# Shaping a nanobody against a nucleotidyltransferase domain

We start with a nanobody of 123 residues, set against a polymerase beta nucleotidyltransferase domain-containing protein from the PVC group. Every structure and effect we discuss comes from comparing computed models, and none is measured.

Target sequence: MKDIIEKIKTAICDLEKTNGNILVFALFLREGLFDKWDIIVAASWLDSKKMDDYKIISSEIQKVLNDSEFLQFSRIVILDQDDPVVSFLQNLKTIKNGSYQEFSGEVLSNQFGFTIKRAYLLRSQKIDKTSSN

Starting nanobody: QVQLQESGGGLVQAGGSLRLSCTASGRTSILREAGWFRQAPGKEREFVATVYLDGGSTDYADSVKGRFTISRDNAKNTVYLQMNSLKPEDTAVYYCAAKTWIDSQDPDWFEYWGQGTQVTVSS

Co-folded model of the target and the binder:
């Protein structure tokens, strides 16, 4: 998993260079058959209802992962900025650089209403939109 | 990078049959679902059929159930649509589509699309 995380950090950096800052980027391991990872992402330039936005994320993940690594992931979940999950993750830990934080699934499962076995938080930040006032 | 190419379209009389093929190239090993959509002039694109490339589970639009059969040949990176008992209302451009994720945020939204092949059913 450590090698996959380093590759995904490259994708996060490339996404931010092209599109703008990412508010939250996390990997959730849901309990299930074969235990697959979800990508959880929020940014001001992402809309959970725009399917082309999912392709932006998918394309960058495909660039950095080999086939066996990519197939460990099941889905991309775009959260809109006002989703309570976004503020919850932002308040757990601020992560703006190349670091990451692992959390146990017990801490997160009560918040999300489904069983999470493990999570990695790779980006977590708040960004001022405007200060003209 | 995945490219999709359809073939097998053409002109056929009502009651006839056609078989469409969709061949994938590029990074095909990460594809998990493929399918067919169609668009008639002046209408929105509509779902026709899909197949999961692992396990082979299928789904069909009600309008084509019993007449159309989707199948796959993973060794050839090819998906087929067998269209029987064709009707004039089946006239459309048929598009192959594929996706690399198994989640259903929108089960009818696909990442990769072919250029389309025309099917025309004359009465």
């Amino acid at each position: 998993m450590k090698d996959i995380i380093e590759k995904i950090k490259t994708a996060i950096c490339d996404l931010e260079k092209t599109n703008g800052n990412i508010l939250v980027f996390a990997l959730f391991l849901r309990e299930g058959l074969f235990d697959k990872w979800d990508i959880i992402v929020a940014a001001s330039w992402l809309d959970s209802k725009k399917m082309d936005d999912y392709k932006i994320i998918s394309s960058e993940i495909q660039k950095v992962l080999n086939d066996s690594e990519f197939l460990q992931f099941s889905r991309i979940v775009i959260l809109d900025q006002d989703d309570p999950v976004v503020s919850f993750l932002q308040n757990l830990k601020t992560i703006k650089n190349g670091s990451y934080q692992e959390f146990s699934g017990e801490v997160l499962s009560n918040q999300f209403g489904f069983t999470i076995k493990r999570a990695y938080l790779l980006r977590s930040q708040k960004i001022d939109k405007t200060s003209s006032n | 990078q995945v490219q999709l190419q359809e073939s097998g379209g053409g002109l056929v009389q009502a009651g006839g049959s056609l078989r469409l093929s969709c061949t994938a190239s590029g990074r095909t090993s990460i594809l998990r679902e493929a399918g067919w959509f169609r668009q008639a002039p002046g209408k929105e694109r509509e779902f026709v059929a899909t197949v999961y490339l692992d396990g082979g589970s299928t789904d069909y639009a009600d309008s084509v159930k019993g007449r159309f059969t989707i199948s796959r040949d993973n060794a050839k990176n090819t998906v087929y649509l067998q269209m029987n008992s064709l009707k004039p209302e089946d006239t459309a451009v048929y598009y192959c589509a594929a996706k690399t994720w198994i989640d259903s945020q929108d089960p009818d939204w696909f990442e990769y699309w072919g250029q389309g092949t025309q099917v025309t059913v004359s009465s």

Numbering runs sequentially along each chain and follows no antibody scheme. Two binder loops make the contacts. CDR1 lies against the target's Gln62, Asp67 and Phe70. CDR3 sets Trp101 among the target's Ile39, Phe70, Phe73 and Ile76, pairs its backbone with Ser74, and reaches the helix carrying Met51, Tyr54 and Lys55.

## 1. R27S

Arg27, in the binder's CDR1, forms a salt bridge with the target's Asp67 and hydrogen bonds to the backbone of Gln62 and Leu65. With serine here, predicted binding is sharply reduced, so we keep the starting design.

The model finds no reliable placement for this variant. Serine is short and neutral, and presumably cannot replace either the reach or the charge of arginine.

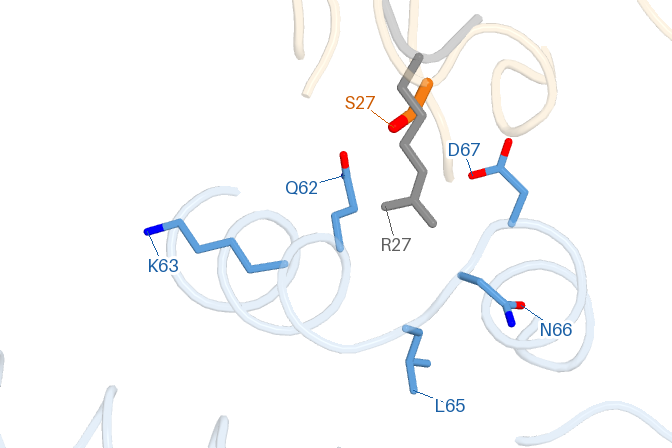
R27S beside target Gln62, Leu65 and Asp67, with the old side chain gray, the new one orange and the target's residues blue. Here and below, any dashes link polar atoms that lie close in one sampled model; only those that persist from model to model count as bonds in the text.

## 2. D103E

In CDR3, Asp103 rests against the target's Arg75 and makes a backbone hydrogen bond with Ser74. Glutamate is expected to enhance affinity, and becomes part of the running best.

Both contacts survive, and Glu103 adds a salt bridge to the target's Arg30. One extra methylene probably brings the charge within reach, outweighing a close approach to the target's acidic Asp38. The binder's Arg32 also gains a hydrogen bond to the backbone of target Leu71.

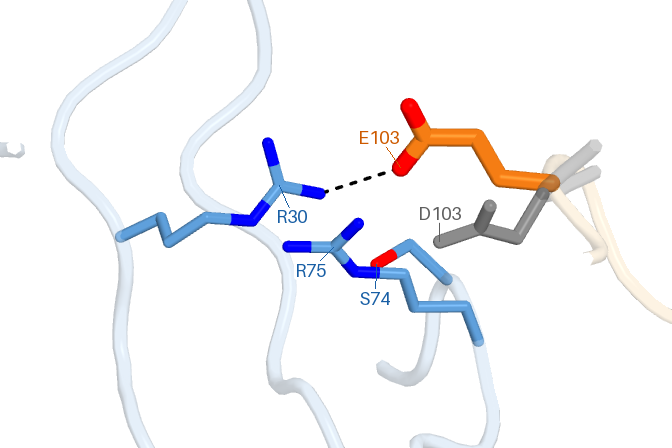
D103E with target Arg30, Ser74 and Arg75.

## 3. S29A

Back in CDR1, Ser29 hydrogen bonds to the target's Asp67. Removing its hydroxyl makes the modelled interaction stronger, and we carry alanine forward.

Ala29 simply packs against Asp67. A hydrogen bond must compete with water, so this one may have been worth less than the snug fit of a methyl group.

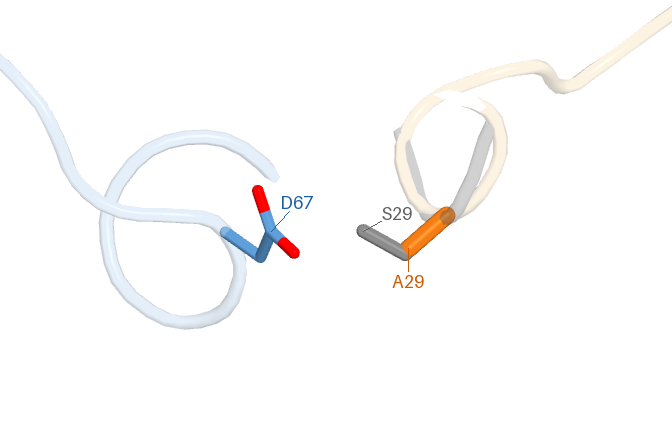
S29A next to target Asp67.

## 4. R27E

Now we reverse the charge of Arg27, which pairs with the target's Asp67 and bonds to the nearby backbone. This variant is expected to be a much weaker binder, and arginine stays.

No dependable pose emerges. Glutamate would likely repel Asp67, and its carboxylate cannot donate hydrogen bonds to backbone carbonyls.

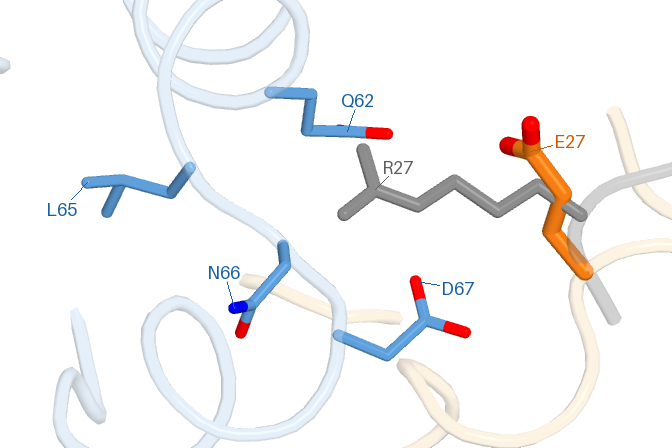
R27E with target Gln62, Leu65 and Asp67.

## 5. E103L

In the running best, Glu103 bonds to the backbone of target Ser74 and can form salt bridges with both Arg30 and Arg75. Leucine is expected to reduce affinity greatly, so we set it aside.

Leu103 ends up against the target's Tyr54 and Ser58 instead. The binder's Ile102 loses its packing on Ser74, and Thr100 its hydrogen bond to Gln62. The acid seems to help hold this loop beside the target's arginines.

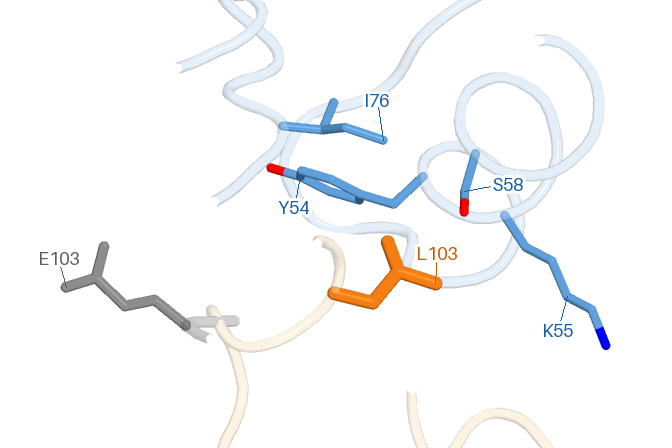
E103L with target Tyr54, Lys55, Ser58 and Ile76, the old binder laid onto the new pose.

## 6. I30Y

The binder's Ile30 nestles against the target's Gln62, Asp67 and Phe70. With tyrosine, the modelled interaction gets far weaker, and the running best stands.

We have no trustworthy pose to inspect, but a large, rigid ring may be too much for this space.

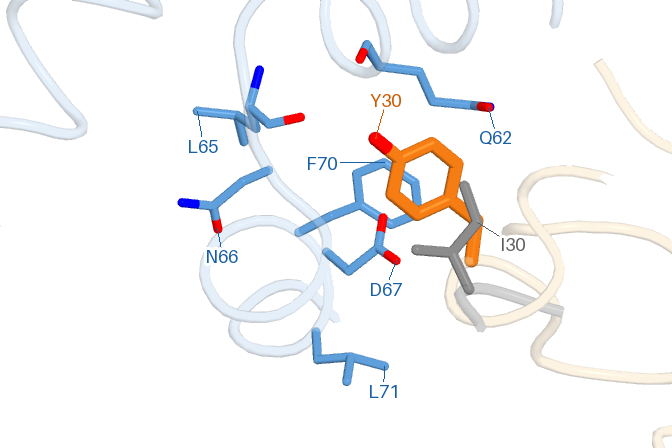
I30Y among target Gln62, Asp67, Phe70 and Leu71.

## 7. I30L+I102L+E103D

Here three binder residues change together. Ile30 touches the target's Gln62, Asp67 and Phe70, Ile102 lies against Lys36 and Ser74, and Glu103 pairs with Arg30 and Arg75. Predicted binding is greatly reduced, and we keep none of the three.

Both leucines retain their partners. Asp103 holds the target's Arg75 but loses Arg30, echoing trial 2. Meanwhile, the binder's Arg32 comes close to the similarly charged target Lys36. These changes may contribute, but we cannot assign the loss to any one substitution.

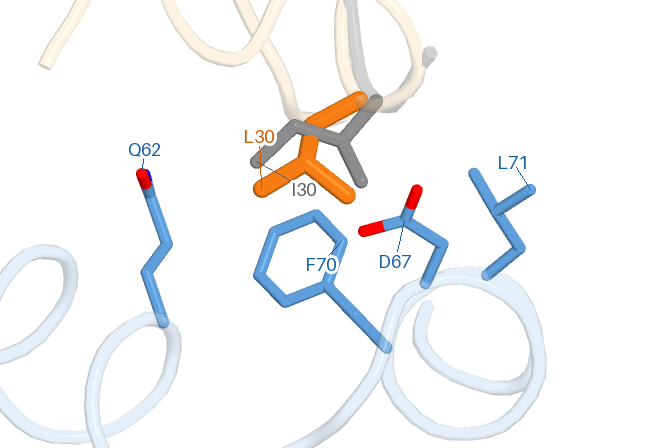
I30L with target Gln62, Asp67, Phe70 and Leu71.

## 8. W109L

Trp109, in CDR3, lies across the target's Met51 and Lys55. The leucine variant is expected to be a weaker binder, so tryptophan remains.

Leu109 touches only Met51. The binder's Glu111 also loses its backbone hydrogen bond to Lys55, and Glu103 its salt bridge to Arg75, although Gln105 gains a hydrogen bond to Tyr54. A broad ring probably covers the methionine and the lysine's hydrocarbon stem better than leucine can.

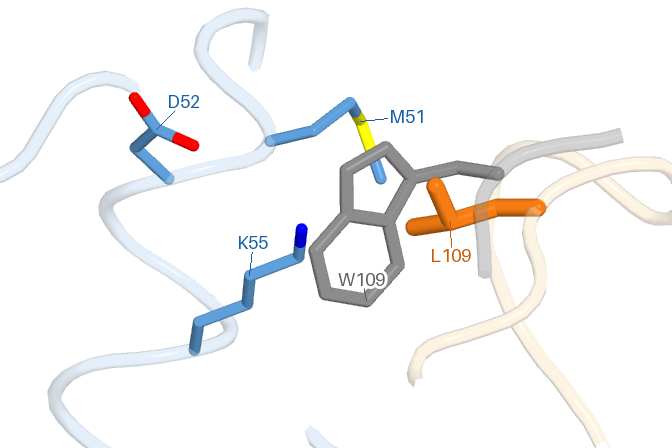
W109L beside target Met51, Asp52 and Lys55.

## 9. A29V

Ala29 sits directly against the target's Asp67. Adding two methyl groups is expected to reduce affinity sharply, and we stay with alanine.

The model cannot settle on a binding mode. Since serine and alanine both fit, the likely problem is that branched valine needs too much room.

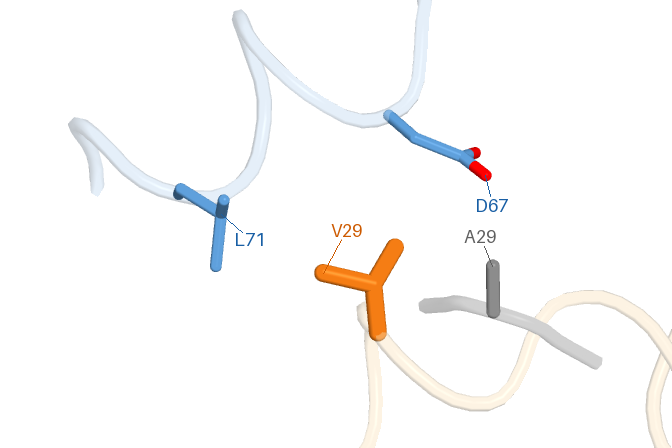
A29V with target Asp67 and Leu71.

## 10. W109I

We return to Trp109 and its contacts with the target's Met51 and Lys55. With isoleucine, the modelled interaction gets much weaker, leaving the running best as it is.

Like leucine, Ile109 keeps Met51 and misses Lys55, while the binder's Ala29 comes away from Asp67. Hydrophobicity alone seems insufficient here, though the contacts do not clearly explain why isoleucine fares so poorly.

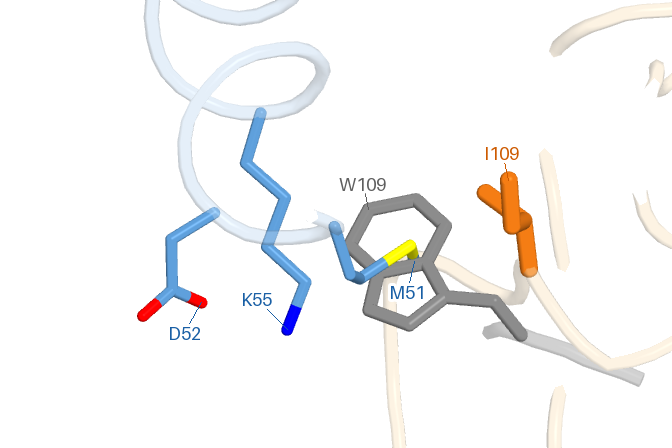
W109I beside target Met51, Asp52 and Lys55.

## 11. T100L+W109Y+E111D

All three positions are in CDR3. Thr100 hydrogen bonds to the target's Gln62 and touches Phe70, Trp109 covers Met51 and Lys55, and Glu111 hydrogen bonds to Lys55, Ser58 and Gln62. Predicted binding is improved, and the trio joins the running best.

Leu100 keeps the contact with Phe70, and Tyr109 still spans Met51 and Lys55, consistent with a preference for a ring. Asp111 makes no lasting contact. Several hydrogen bonds disappear, so the contacts do not explain the gain. Leucine may suit Phe70 better, but no substitution can be credited alone.

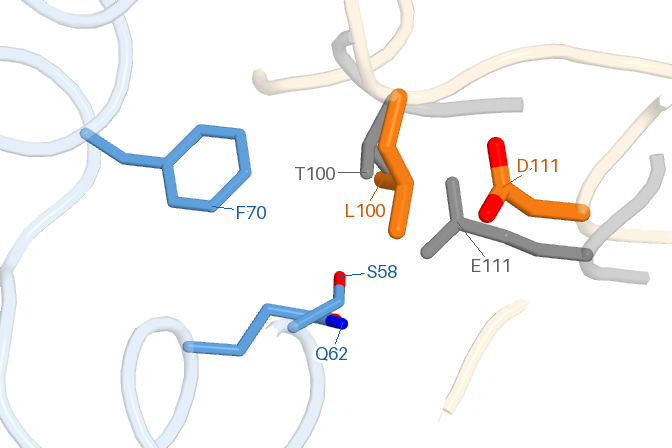
T100L+E111D with target Ser58, Gln62 and Phe70.

## 12. S104Y

The binder's Ser104 has no consistent contact with the target. Tyrosine is expected to enhance affinity, and we adopt it.

Tyr104 only grazes the target's Met51, and the binder's Arg32 loses its hydrogen bond to the Leu71 backbone. The ring might steady the loop, but the contacts offer little explanation.

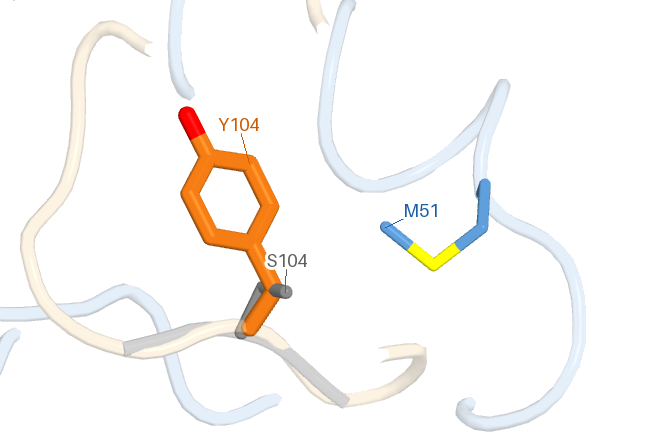
S104Y near target Met51.

## 13. I30W

Next, tryptophan replaces the binder's Ile30 against the target's Gln62, Asp67 and Phe70. This design is expected to be a far weaker binder, so isoleucine stays.

Trp30 keeps all three partners and even hydrogen bonds to Asp67. However, the binder's Arg27 loses its bond to the Leu65 backbone, and Ala29 leaves Asp67. Together with tyrosine, this suggests that bulk here dislodges neighbouring residues.

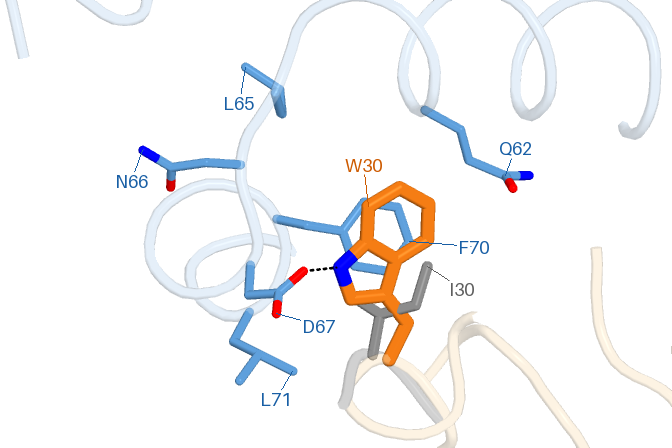
I30W among target Gln62, Leu65, Asp67 and Phe70.

## 14. R27N

Arg27 still bridges the target's Asp67 and the backbone of Gln62 and Leu65. With asparagine, predicted binding is reduced, and the running best is unchanged.

Asn27 merely brushes Asp67. Its amide can donate hydrogen bonds, but like serine and glutamate it lacks arginine's length and positive charge, which probably accounts for the loss.

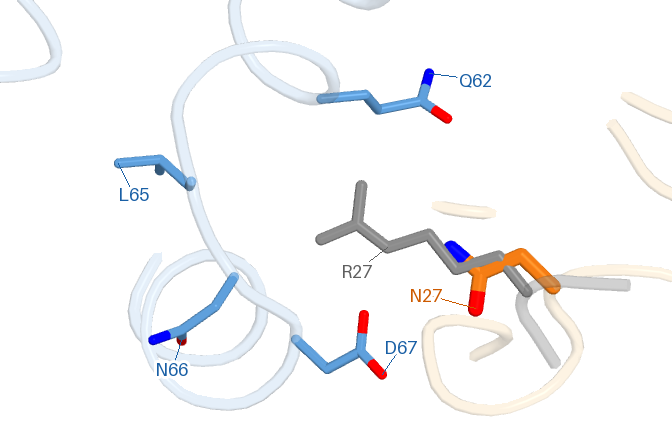
R27N with target Gln62, Leu65 and Asp67.

## 15. Y109K

The binder's Tyr109 rests on the target's Met51 and Lys55. Lysine makes the modelled interaction far weaker, and we retain tyrosine.

Lys109 touches only Met51, and the binder shifts. Its Trp101 and Ile102 pick up hydrophobic contacts, but Arg32 loses its hold on target Phe70, Leu71 and Phe73. Again the ring is missing, and repulsion from Lys55 may add to the cost.

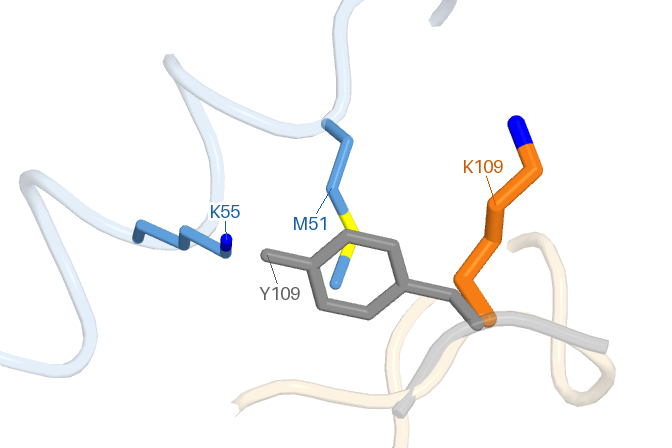
Y109K beside target Met51 and Lys55.

## What this target asks of a binder

The best design overall comes from trial 12 and carries S29A+T100L+D103E+S104Y+W109Y+E111D. It is expected to be a much stronger binder than the start, and its interface is modelled with confidence.

Final nanobody: QVQLQESGGGLVQAGGSLRLSCTASGRTAILREAGWFRQAPGKEREFVATVYLDGGSTDYADSVKGRFTISRDNAKNTVYLQMNSLKPEDTAVYYCAAKLWIEYQDPDYFDYWGQGTQVTVSS

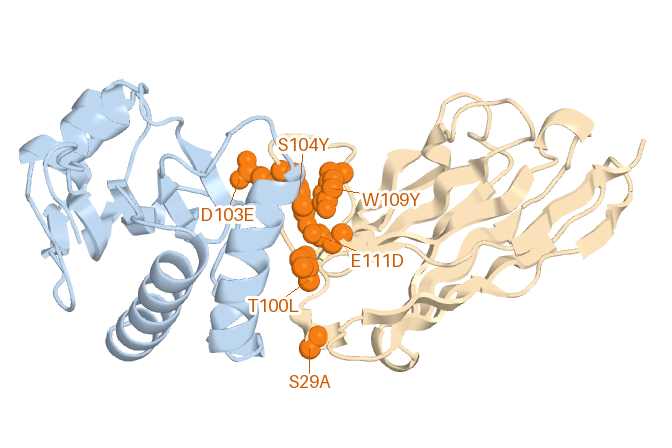
The final complex, with the target pale blue, the binder pale orange and the side chains that differ from the start as orange spheres.

In CDR1, the predictions favor arginine at binder position 27, reaching the target's Asp67 and nearby backbone. They favor tiny alanine at 29 and compact, hydrophobic isoleucine at 30.

In CDR3, they favor glutamate at 103, long enough to reach the target's Arg30, and an aromatic ring at 109 across Met51 and Lys55. Tyrosine at 104 helps for unclear reasons, while Leu100 and Asp111 are supported only together with Tyr109. The binder's Trp101 and Arg32 make extensive contacts around target Phe70 and Phe73, and Ile102 pairs with the Ser74 backbone, but none is varied on its own.

The predictions argue against short or acidic residues at binder position 27, branching at 29, large rings at 30, a hydrophobic replacement for the acid at 103, and aliphatic or positive side chains at 109.